# Mutating a nanobody against a halobacterial DUF952 protein

The target, a DUF952 domain-containing protein from Halobacteria: MAYIAHILAPADWETFEQTEEYRPASLDEQGFVHCSKLGQIVVVADVAHAHRDEWVLLLLDESRLEAPVRYETNEDGGSSFPHVYGPLTLDAVVDSFDFERDQTGFRLPEGLLNYESVR

The starting nanobody: EVQLVESGGGLVQPGGSLRLSCAASGFTISRSAMAWFRQAPGKEREFVAESFGNLGIDYGASVVGRFTMSRDDSKNTVYLQMNSLRAEDTAVYYCAAVQYTEYDRRTAYWGQGTLVTVSS

Computed backbone of the complex, before any changes:
């Protein structure tokens, strides 16, 4: 079972829960939803998500996603990141966590450590 | 102001081992993505390993099982333990500090490199 993660604003999570489908701007603009491997979450968030202190972190079961998942690197090489080529669906969400930044940065939610964190 | 200084390269026989070090200054590695790349003569730069703070390490396919990346946050240093070395591992090895601005969108700061030669 392969888990991947996505970080979104609380208001977007509320909408996603109600509509059961999540279509962020990247889906229209780039063709996919940005996700991360569990080990990648904090280093991405500390830069990309530092403009707010409060987010939601979704844990997704890759096998439950209807859209294809591709692990792609940028043009310079390096580690791959999971890209979901379609909307996220609620049945793929295994868990959700409050994901907050303090003065030292983001920390993985305590409950996330119960899942395999390295791929 | 960011500086990365690689060391530990040298000449080694096939089947041997080397440990590379990369000392960082100007930032704290504990929350940073740190990576090793290598470039053999006449070839494009190749991904070797990347550590995402304390949370995970990815390896390139050509080195998985033989190389181990590690960190010592108290010394602000990352390491690459290279075992079972082969002639094709001959390259200049570069340390990189990777800054992710949007998931897989990133910039990197590079060290000067350290030469590893695997030859009998």
């Amino acid at each position: 079972m392969a888990y991947i993660a996505h970080i979104l604003a609380p208001a977007d999570w509320e909408t996603f829960e109600q509509t059961e489908e999540y279509r962020p701007a990247s889906l229209d603009e780039q063709g996919f939803v940005h996700c991360s491997k569990l080990g990648q979450i904090v280093v991405v968030a500390d830069v990309a998500h530092a403009h707010r202190d409060e987010w939601v972190l979704l844990l997704l079961d890759e096998s439950r996603l209807e859209a294809p998942v591709r692990y792609e690197t940028n043009e310079d090489g390096g580690s791959s990141f999971p890209h979901v080529y379609g909307p996220l669906t609620l049945d793929a969400v295994v868990d959700s966590f409050d994901f907050e930044r303090d003065q030292t940065g983001f920390r993985l939610p305590e409950g996330l450590l119960n899942y395999e964190s390295v791929r | 102001e960011v500086q990365l200084v690689e060391s530990g390269g040298g000449l080694v026989q096939p089947g041997g081992s080397l440990r590379l070090s990369c000392a960082a200054s100007g930032f704290t590695i504990s929350r940073s993505a740190m990576a090793w790349f290598r470039q053999a003569p006449g070839k494009e730069r190749e991904f070797v390993a990347e550590s995402f703070g304390n949370l995970g390490i990815d390896y390139g396919a050509s080195v998985v099982g033989r190389f181990t990346m590690s960190r010592d946050d108290s010394k602000n240093t990352v390491y690459l333990q290279m075992n079972s070395l082969r002639a094709e591992d001959t390259a200049v090895y570069y340390c990189a500090a990777v800054q992710y601005t949007e998931y897989d969108r990133r910039t990197a700061y590079w060290g000067q490199g350290t030469l590893v030669t695997v030859s009998s």

The site includes a helical stretch from target Gly39 to Ala48, rich in valines, along with nearby His34 and Lys37, a loop from Asn74 to Ser79, the strand residue Phe81 and a loop around Phe106. The nanobody meets it with all three binding loops (CDR1, CDR2 and CDR3) and part of its framework.

All structures here are predicted, and the binding outcomes are computed from them rather than measured. Numbering is sequential along each chain, and residues belong to the nanobody unless marked as the target's. Each mutant is made from the running best and compared with it.

## Leu55 to Phe

Problem: What does changing Leu55 to Phe in CDR2 do?

Solution: The mutation is predicted to strengthen binding. Leucine rests against target Gly39 and Leu108; phenylalanine keeps both and reaches target Val42. The larger ring probably covers this nonpolar patch more fully. This mutant becomes the running best.

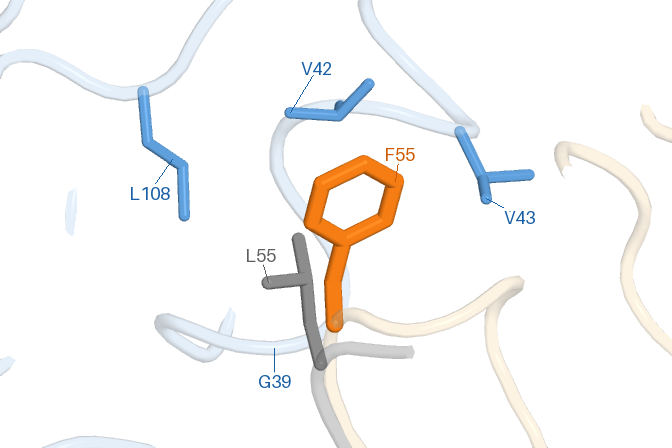
Leu55 to Phe beside target Gly39, Val42 and Leu108, with the old side chain gray, the new one orange and target residues blue. Throughout, dashed lines are the polar contacts of just the one model drawn; only those that persist from model to model count as bonds in the text.

## Tyr100 to Phe, Tyr103 to Ser, Arg106 to Trp

Problem: How do Tyr100 to Phe, Tyr103 to Ser and Arg106 to Trp fare together in CDR3?

Solution: Predicted binding is greatly reduced. In the running best, Tyr100 touches target Phe81, Tyr103 lies against target His34, Val44 and His49, and Arg106 hydrogen-bonds to target Thr73 and Gly77. The mutant cannot be placed reliably, so its contacts are unknown and no single mutation can be blamed.

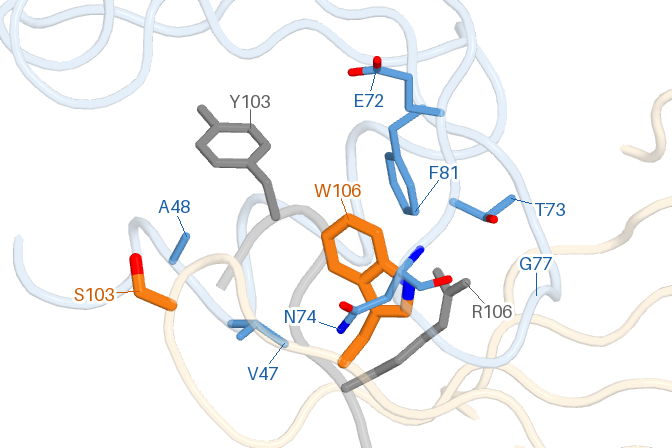
Arg106 to Trp and Tyr103 to Ser, with target Val47, Thr73, Gly77 and Phe81.

## Ala33 to Trp

Problem: What follows from Ala33 to Trp in CDR1?

Solution: It is expected to hurt badly. Alanine only grazes target Val43, and with tryptophan no dependable binding arrangement emerges. A lightly touching residue need not have room to grow, and the bulky indole may simply not fit.

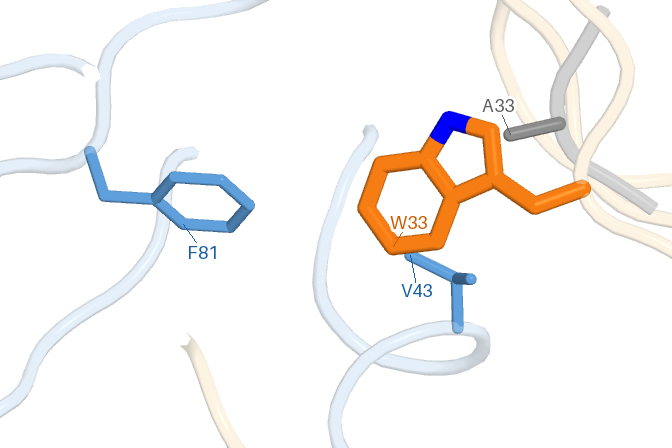
Ala33 to Trp, with target Val43 and Phe81.

## Gly53 to Arg, Asp104 to Arg

Problem: What happens with Gly53 to Arg in CDR2 and Asp104 to Arg in CDR3?

Solution: The pair is predicted to weaken binding. Arg53 forms a salt bridge with target Asp46, and Arg104 with target Glu75. However, Arg31 loses its own bridge to target Asp46, and Asp104's contacts with target Asn74, Phe81 and His83 go. The new charge pairs seem to cost more than they bring.

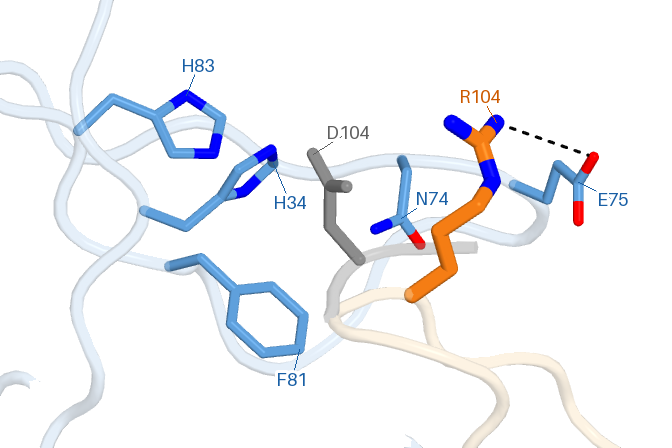
Asp104 to Arg, with target Asn74, Glu75, Phe81 and His83.

## Tyr100 to Ile

Problem: How does Tyr100 to Ile in CDR3 compare?

Solution: Predicted binding is reduced. Isoleucine touches target Phe81 just as tyrosine does. Nearby, Thr101 gains target Val47 while Tyr103 loses target His49. This suggests a shifted loop, though the contacts do not clearly explain the loss.

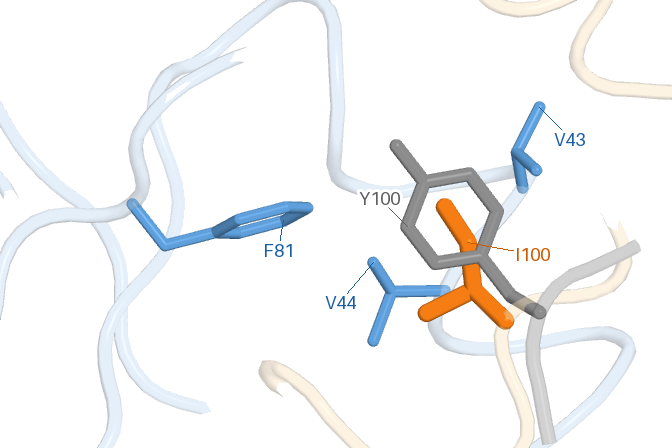
Tyr100 to Ile, with target Val43, Val44 and Phe81.

## Tyr100 to Trp

Problem: And Tyr100 to Trp?

Solution: This mutation is predicted to weaken binding sharply. Tryptophan keeps target Phe81 and adds target Val47, so contacts alone do not account for the result. With isoleucine also faring worse, tyrosine's particular shape or hydroxyl may suit this loop.

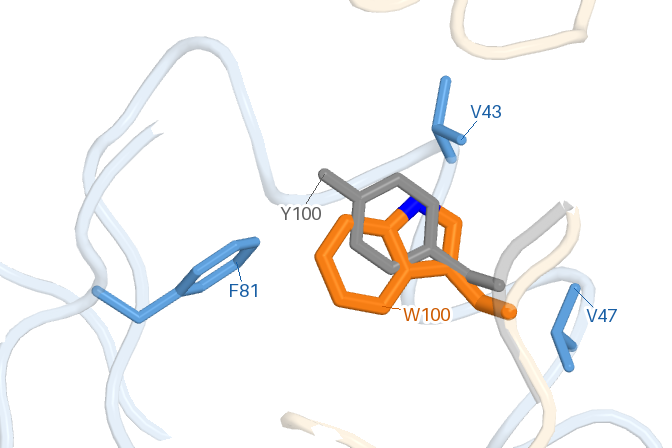
Tyr100 to Trp, with target Val43, Val47 and Phe81.

## Tyr103 to Leu, Arg106 to Met

Problem: What comes of pairing Tyr103 to Leu with Arg106 to Met in CDR3?

Solution: The combination is expected to hurt considerably. Leu103 keeps target His34 but trades target Val44 and His49 for Ala48. Met106 lies against target Asp76 and Gly77 without arginine's hydrogen bonds. A nonpolar side chain may suit that polar loop poorly, but either mutation could be responsible.

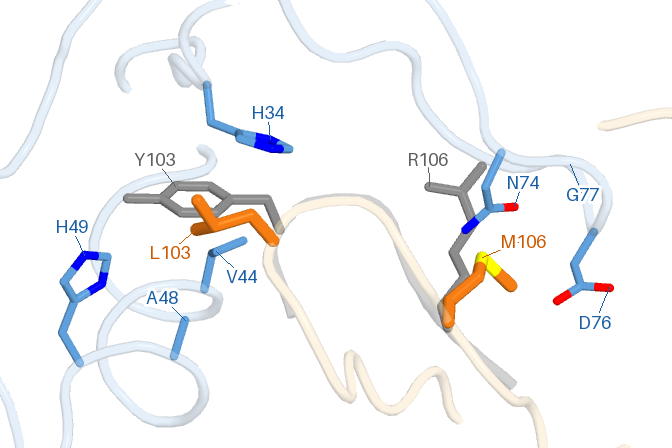
Tyr103 to Leu and Arg106 to Met, with target His34, Ala48, Asp76 and Gly77.

## Arg31 to Lys, Gly56 to Arg, Asp104 to Asn

Problem: How does a mutant with Arg31 to Lys, Gly56 to Arg and Asp104 to Asn, one in each CDR, fare?

Solution: Predicted binding falls steeply. Lys31 still hydrogen-bonds to the backbone of target Thr104 but loses target Asp46, Gly105 and Phe106. Arg56 settles against target Gly39, while Asn104 bonds to target Asn74 and lets go of target Phe81 and His83. Lysine may lack arginine's ability to hold several partners, though its share of the loss is uncertain.

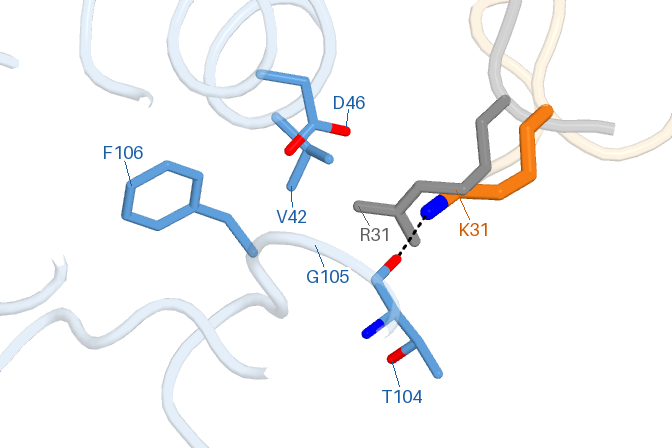
Arg31 to Lys, with target Asp46, Thr104, Gly105 and Phe106.

## Ser32 to Arg, Glu102 to Tyr

Problem: What do Ser32 to Arg in CDR1 and Glu102 to Tyr in CDR3 do together?

Solution: They are expected to help. Neither old residue has a lasting contact with the target, nor does Arg32, but Tyr102 now lies against target His34. Ring-to-ring packing is a plausible gain, although the change in charge could also matter. Both mutations join the running best.

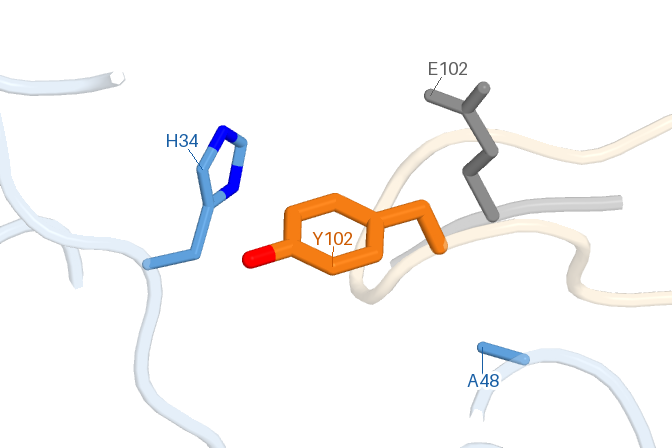
Glu102 to Tyr, with target His34 and Ala48.

## Arg31 to Trp

Problem: What is the effect of Arg31 to Trp in CDR1?

Solution: Predicted binding is reduced. Arginine pairs with target Asp46 and hydrogen-bonds to the backbone of target Thr104 and Phe106; tryptophan makes no stable contact. This pocket appears to favor a positive group that donates several hydrogen bonds.

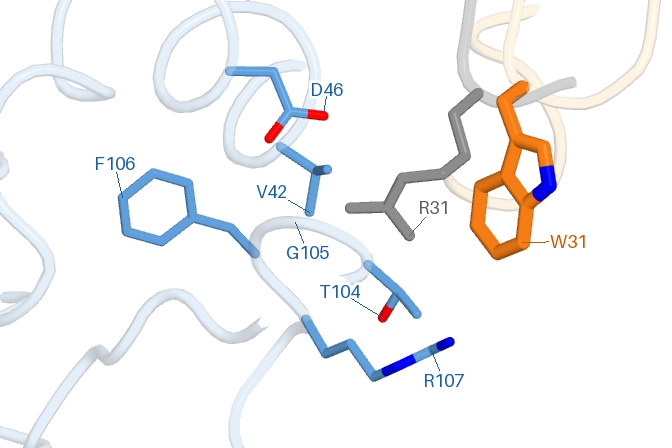
Arg31 to Trp, with target Asp46, Thr104 and Phe106.

## Phe55 to Leu, Asp58 to Leu, Asp104 to Val

Problem: What about Phe55 to Leu and Asp58 to Leu in CDR2, with Asp104 to Val in CDR3?

Solution: The trio is predicted to weaken binding severely, and no trustworthy complex results. It undoes the earlier gain at position 55 and removes two carboxylates: Asp58 binds target Lys37 and Ser79, and Asp104 target His34 and His83. Nonpolar replacements cannot make those side-chain bonds, which probably contributes.

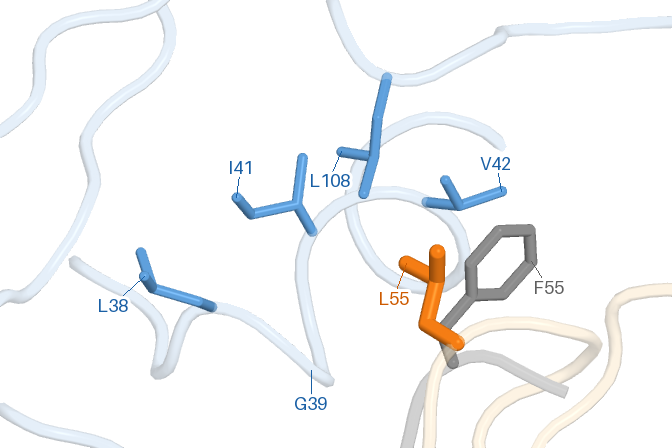
Phe55 to Leu, with target Gly39, Val42 and Leu108.

## Asp58 to Pro

Problem: How does Asp58 to Pro in CDR2 fare alone?

Solution: It is expected to hurt greatly. The salt bridge to target Lys37 and the hydrogen bond to target Ser79 vanish, leaving proline just brushing both. Phe37, Phe52 and Phe55 each lose a contact too, despite gains elsewhere. Both the missing charge and proline's rigid backbone may matter.

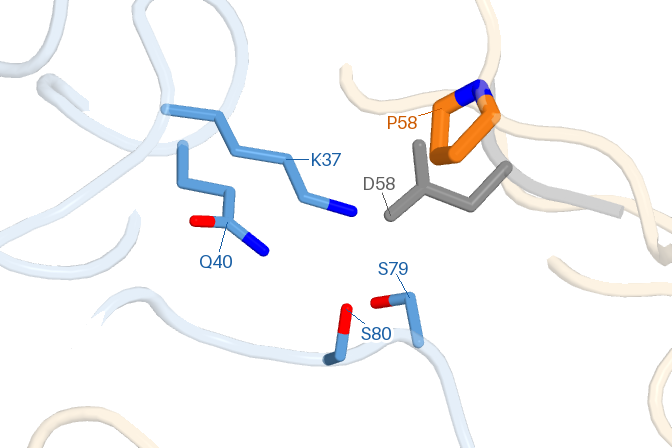
Asp58 to Pro, with target Lys37 and Ser79.

## Tyr100 to Ser, Tyr103 to Ser, Asp104 to Thr

Problem: What results from Tyr100 to Ser, Tyr103 to Ser and Asp104 to Thr in CDR3?

Solution: Predicted binding is reduced. Ser100 loses tyrosine's contacts with target Val43 and Phe81. Ser103 only skims the surface where tyrosine packed around target His34, and Thr104 gives up the bonds to target His34, Asn74 and His83. The small side chains probably leave too little contact, though their effects cannot be separated.

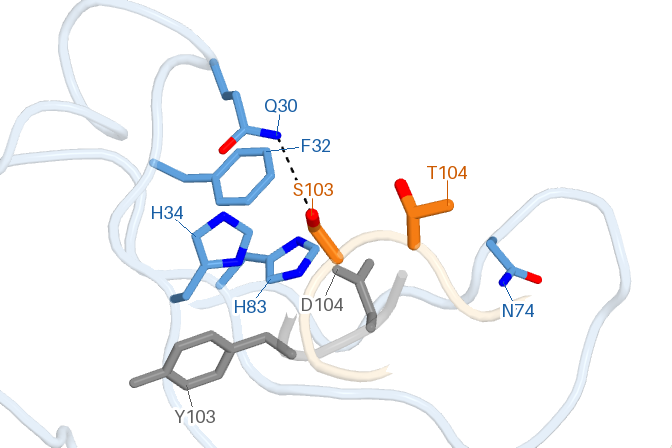
Tyr103 to Ser and Asp104 to Thr near target His34, Asn74 and His83, with the old binder overlaid on the new pose.

## Thr101 to Ile, Tyr103 to Val, Thr107 to Phe

Problem: What results from Thr101 to Ile, Tyr103 to Val and Thr107 to Phe in CDR3?

Solution: Predicted binding is improved. Where threonine hardly reached the helix, Ile101 packs against target Val44, Val47 and Ala48. Val103 exchanges tyrosine's contacts for a backbone hydrogen bond to target Asn74, and the previously idle position 107 now engages target Asp76 and Gly78. Tyr102 gains target Val44 and Ala48, while Tyr100 leaves target Val43 and Phe81. The loop appears to resettle with better cover of the nonpolar helix, so the credit is shared. All three mutations enter the running best.

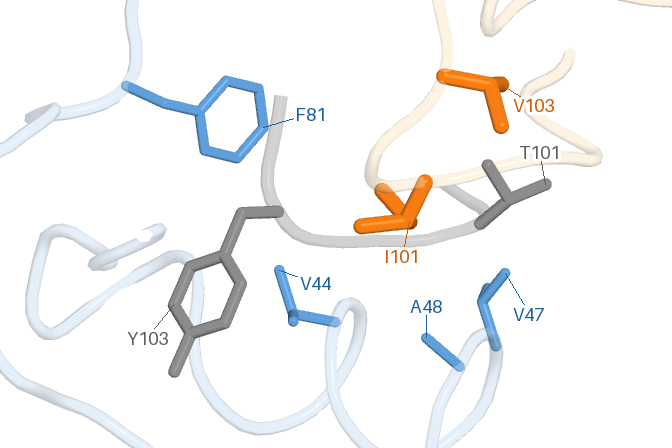
Tyr103 to Val and Thr101 to Ile near target Val44, Val47 and Ala48, with the old binder overlaid on the new pose.

## Tyr102 to Gly

Problem: What does Tyr102 to Gly in CDR3 do?

Solution: The mutation is predicted to weaken binding. Tyrosine packs against target His34, Val44, Ala48 and His49, also hydrogen-bonding to the last; glycine holds none of them. Ile101 loses its helix contacts as well, suggesting that the ring both binds and steadies the loop.

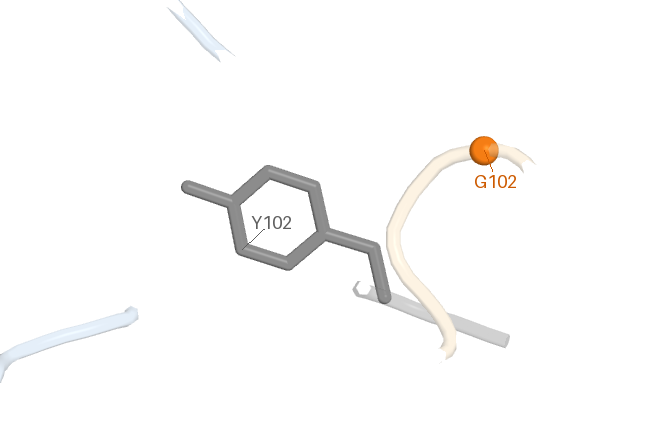
Tyr102 to Gly, with the old binder overlaid on the new pose and no target residue near enough to draw.

## Asp58 to Ser, Asp104 to Pro

Problem: How do Asp58 to Ser in CDR2 and Asp104 to Pro in CDR3 compare?

Solution: Together they are expected to hurt. Ser58 keeps a hydrogen bond to target Ser79 but loses the bridge to target Lys37. Pro104 retains the backbone bond to target Glu75 and removes a negative charge beside it. The lost bridge is a plausible cause, though proline may also strain the loop.

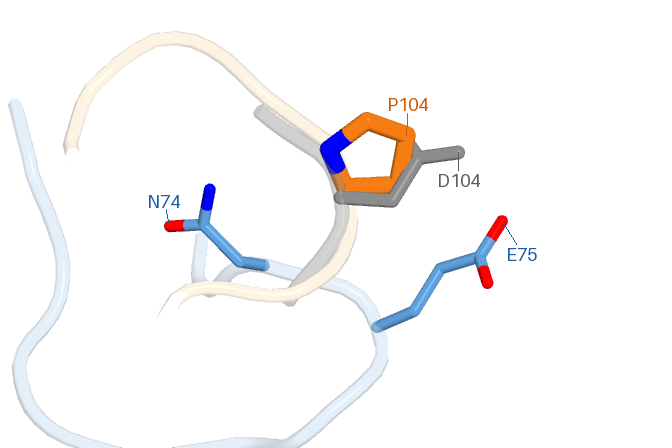
Asp104 to Pro, with target Asn74 and Glu75.

## Ala33 to Val, Glu50 to Thr

Problem: What follows from Ala33 to Val in CDR1 and Glu50 to Thr in CDR2?

Solution: Predicted binding is greatly reduced, and the mutant has no reliable placement. Ala33 sits lightly against target Val43, while Glu50 hydrogen-bonds to the side chain and backbone of target Ser79. Valine may crowd its site, threonine may fall short of its partner, or both.

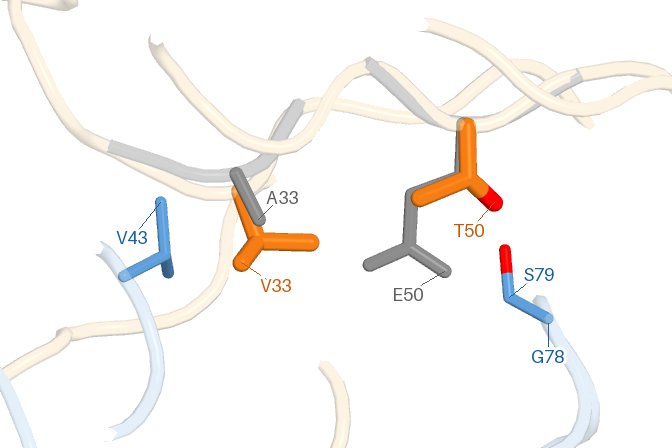
Glu50 to Thr and Ala33 to Val near target Val43, Gly78 and Ser79, with the mutant overlaid on the earlier design's pose.

## The best design and what the target favors

The best design overall carries Ser32 to Arg, Leu55 to Phe, Thr101 to Ile, Glu102 to Tyr, Tyr103 to Val and Thr107 to Phe. Its interface is modelled with confidence, and its predicted binding is far stronger than the starting nanobody's.

Its sequence: EVQLVESGGGLVQPGGSLRLSCAASGFTISRRAMAWFRQAPGKEREFVAESFGNFGIDYGASVVGRFTMSRDDSKNTVYLQMNSLRAEDTAVYYCAAVQYIYVDRRFAYWGQGTLVTVSS

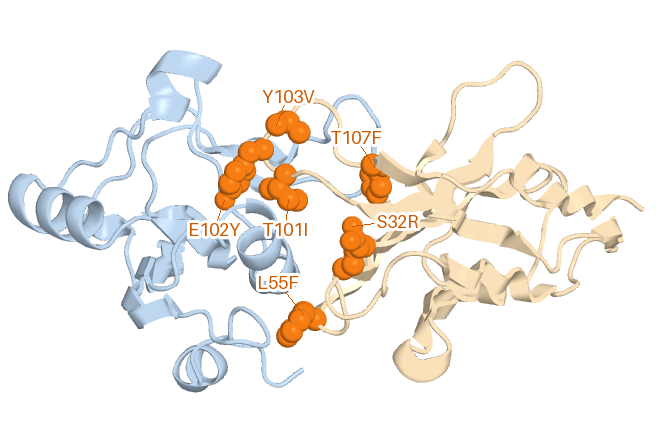
The final complex, with the target pale blue, the nanobody pale orange and side chains that differ from the start as orange spheres.

The predictions favor nonpolar and aromatic cover along the target's helix: Phe55 by target Val42 and Leu108, Phe52 by target Val43 and Phe81, Ile101 by target Val44 and Val47, and Tyr102 by target His34 and His49. Single mutations support the rings at positions 55 and 102.

Around this they favor matched polar anchors: Arg31 for target Asp46 and the neighboring backbone, and Asp58 for target Lys37 and Ser79. Glu50 also holds target Ser79, though it is never changed alone. The target's loop from Asn74 to Ser79 takes hydrogen bonds from the CDR3 backbone and Arg106, and packing from Phe107 and framework Phe37 and Phe47.

The predictions argue against bulk at position 33, losing the charges at 31 or 58, and removing the ring at 102. They also favor tyrosine at 100 over isoleucine or tryptophan, at least before the loop resettles. Every mutant replacing Asp104 fares worse, but always with other mutations present. An added salt bridge or extra contact does not ensure better predicted binding, especially when existing contacts are lost in exchange.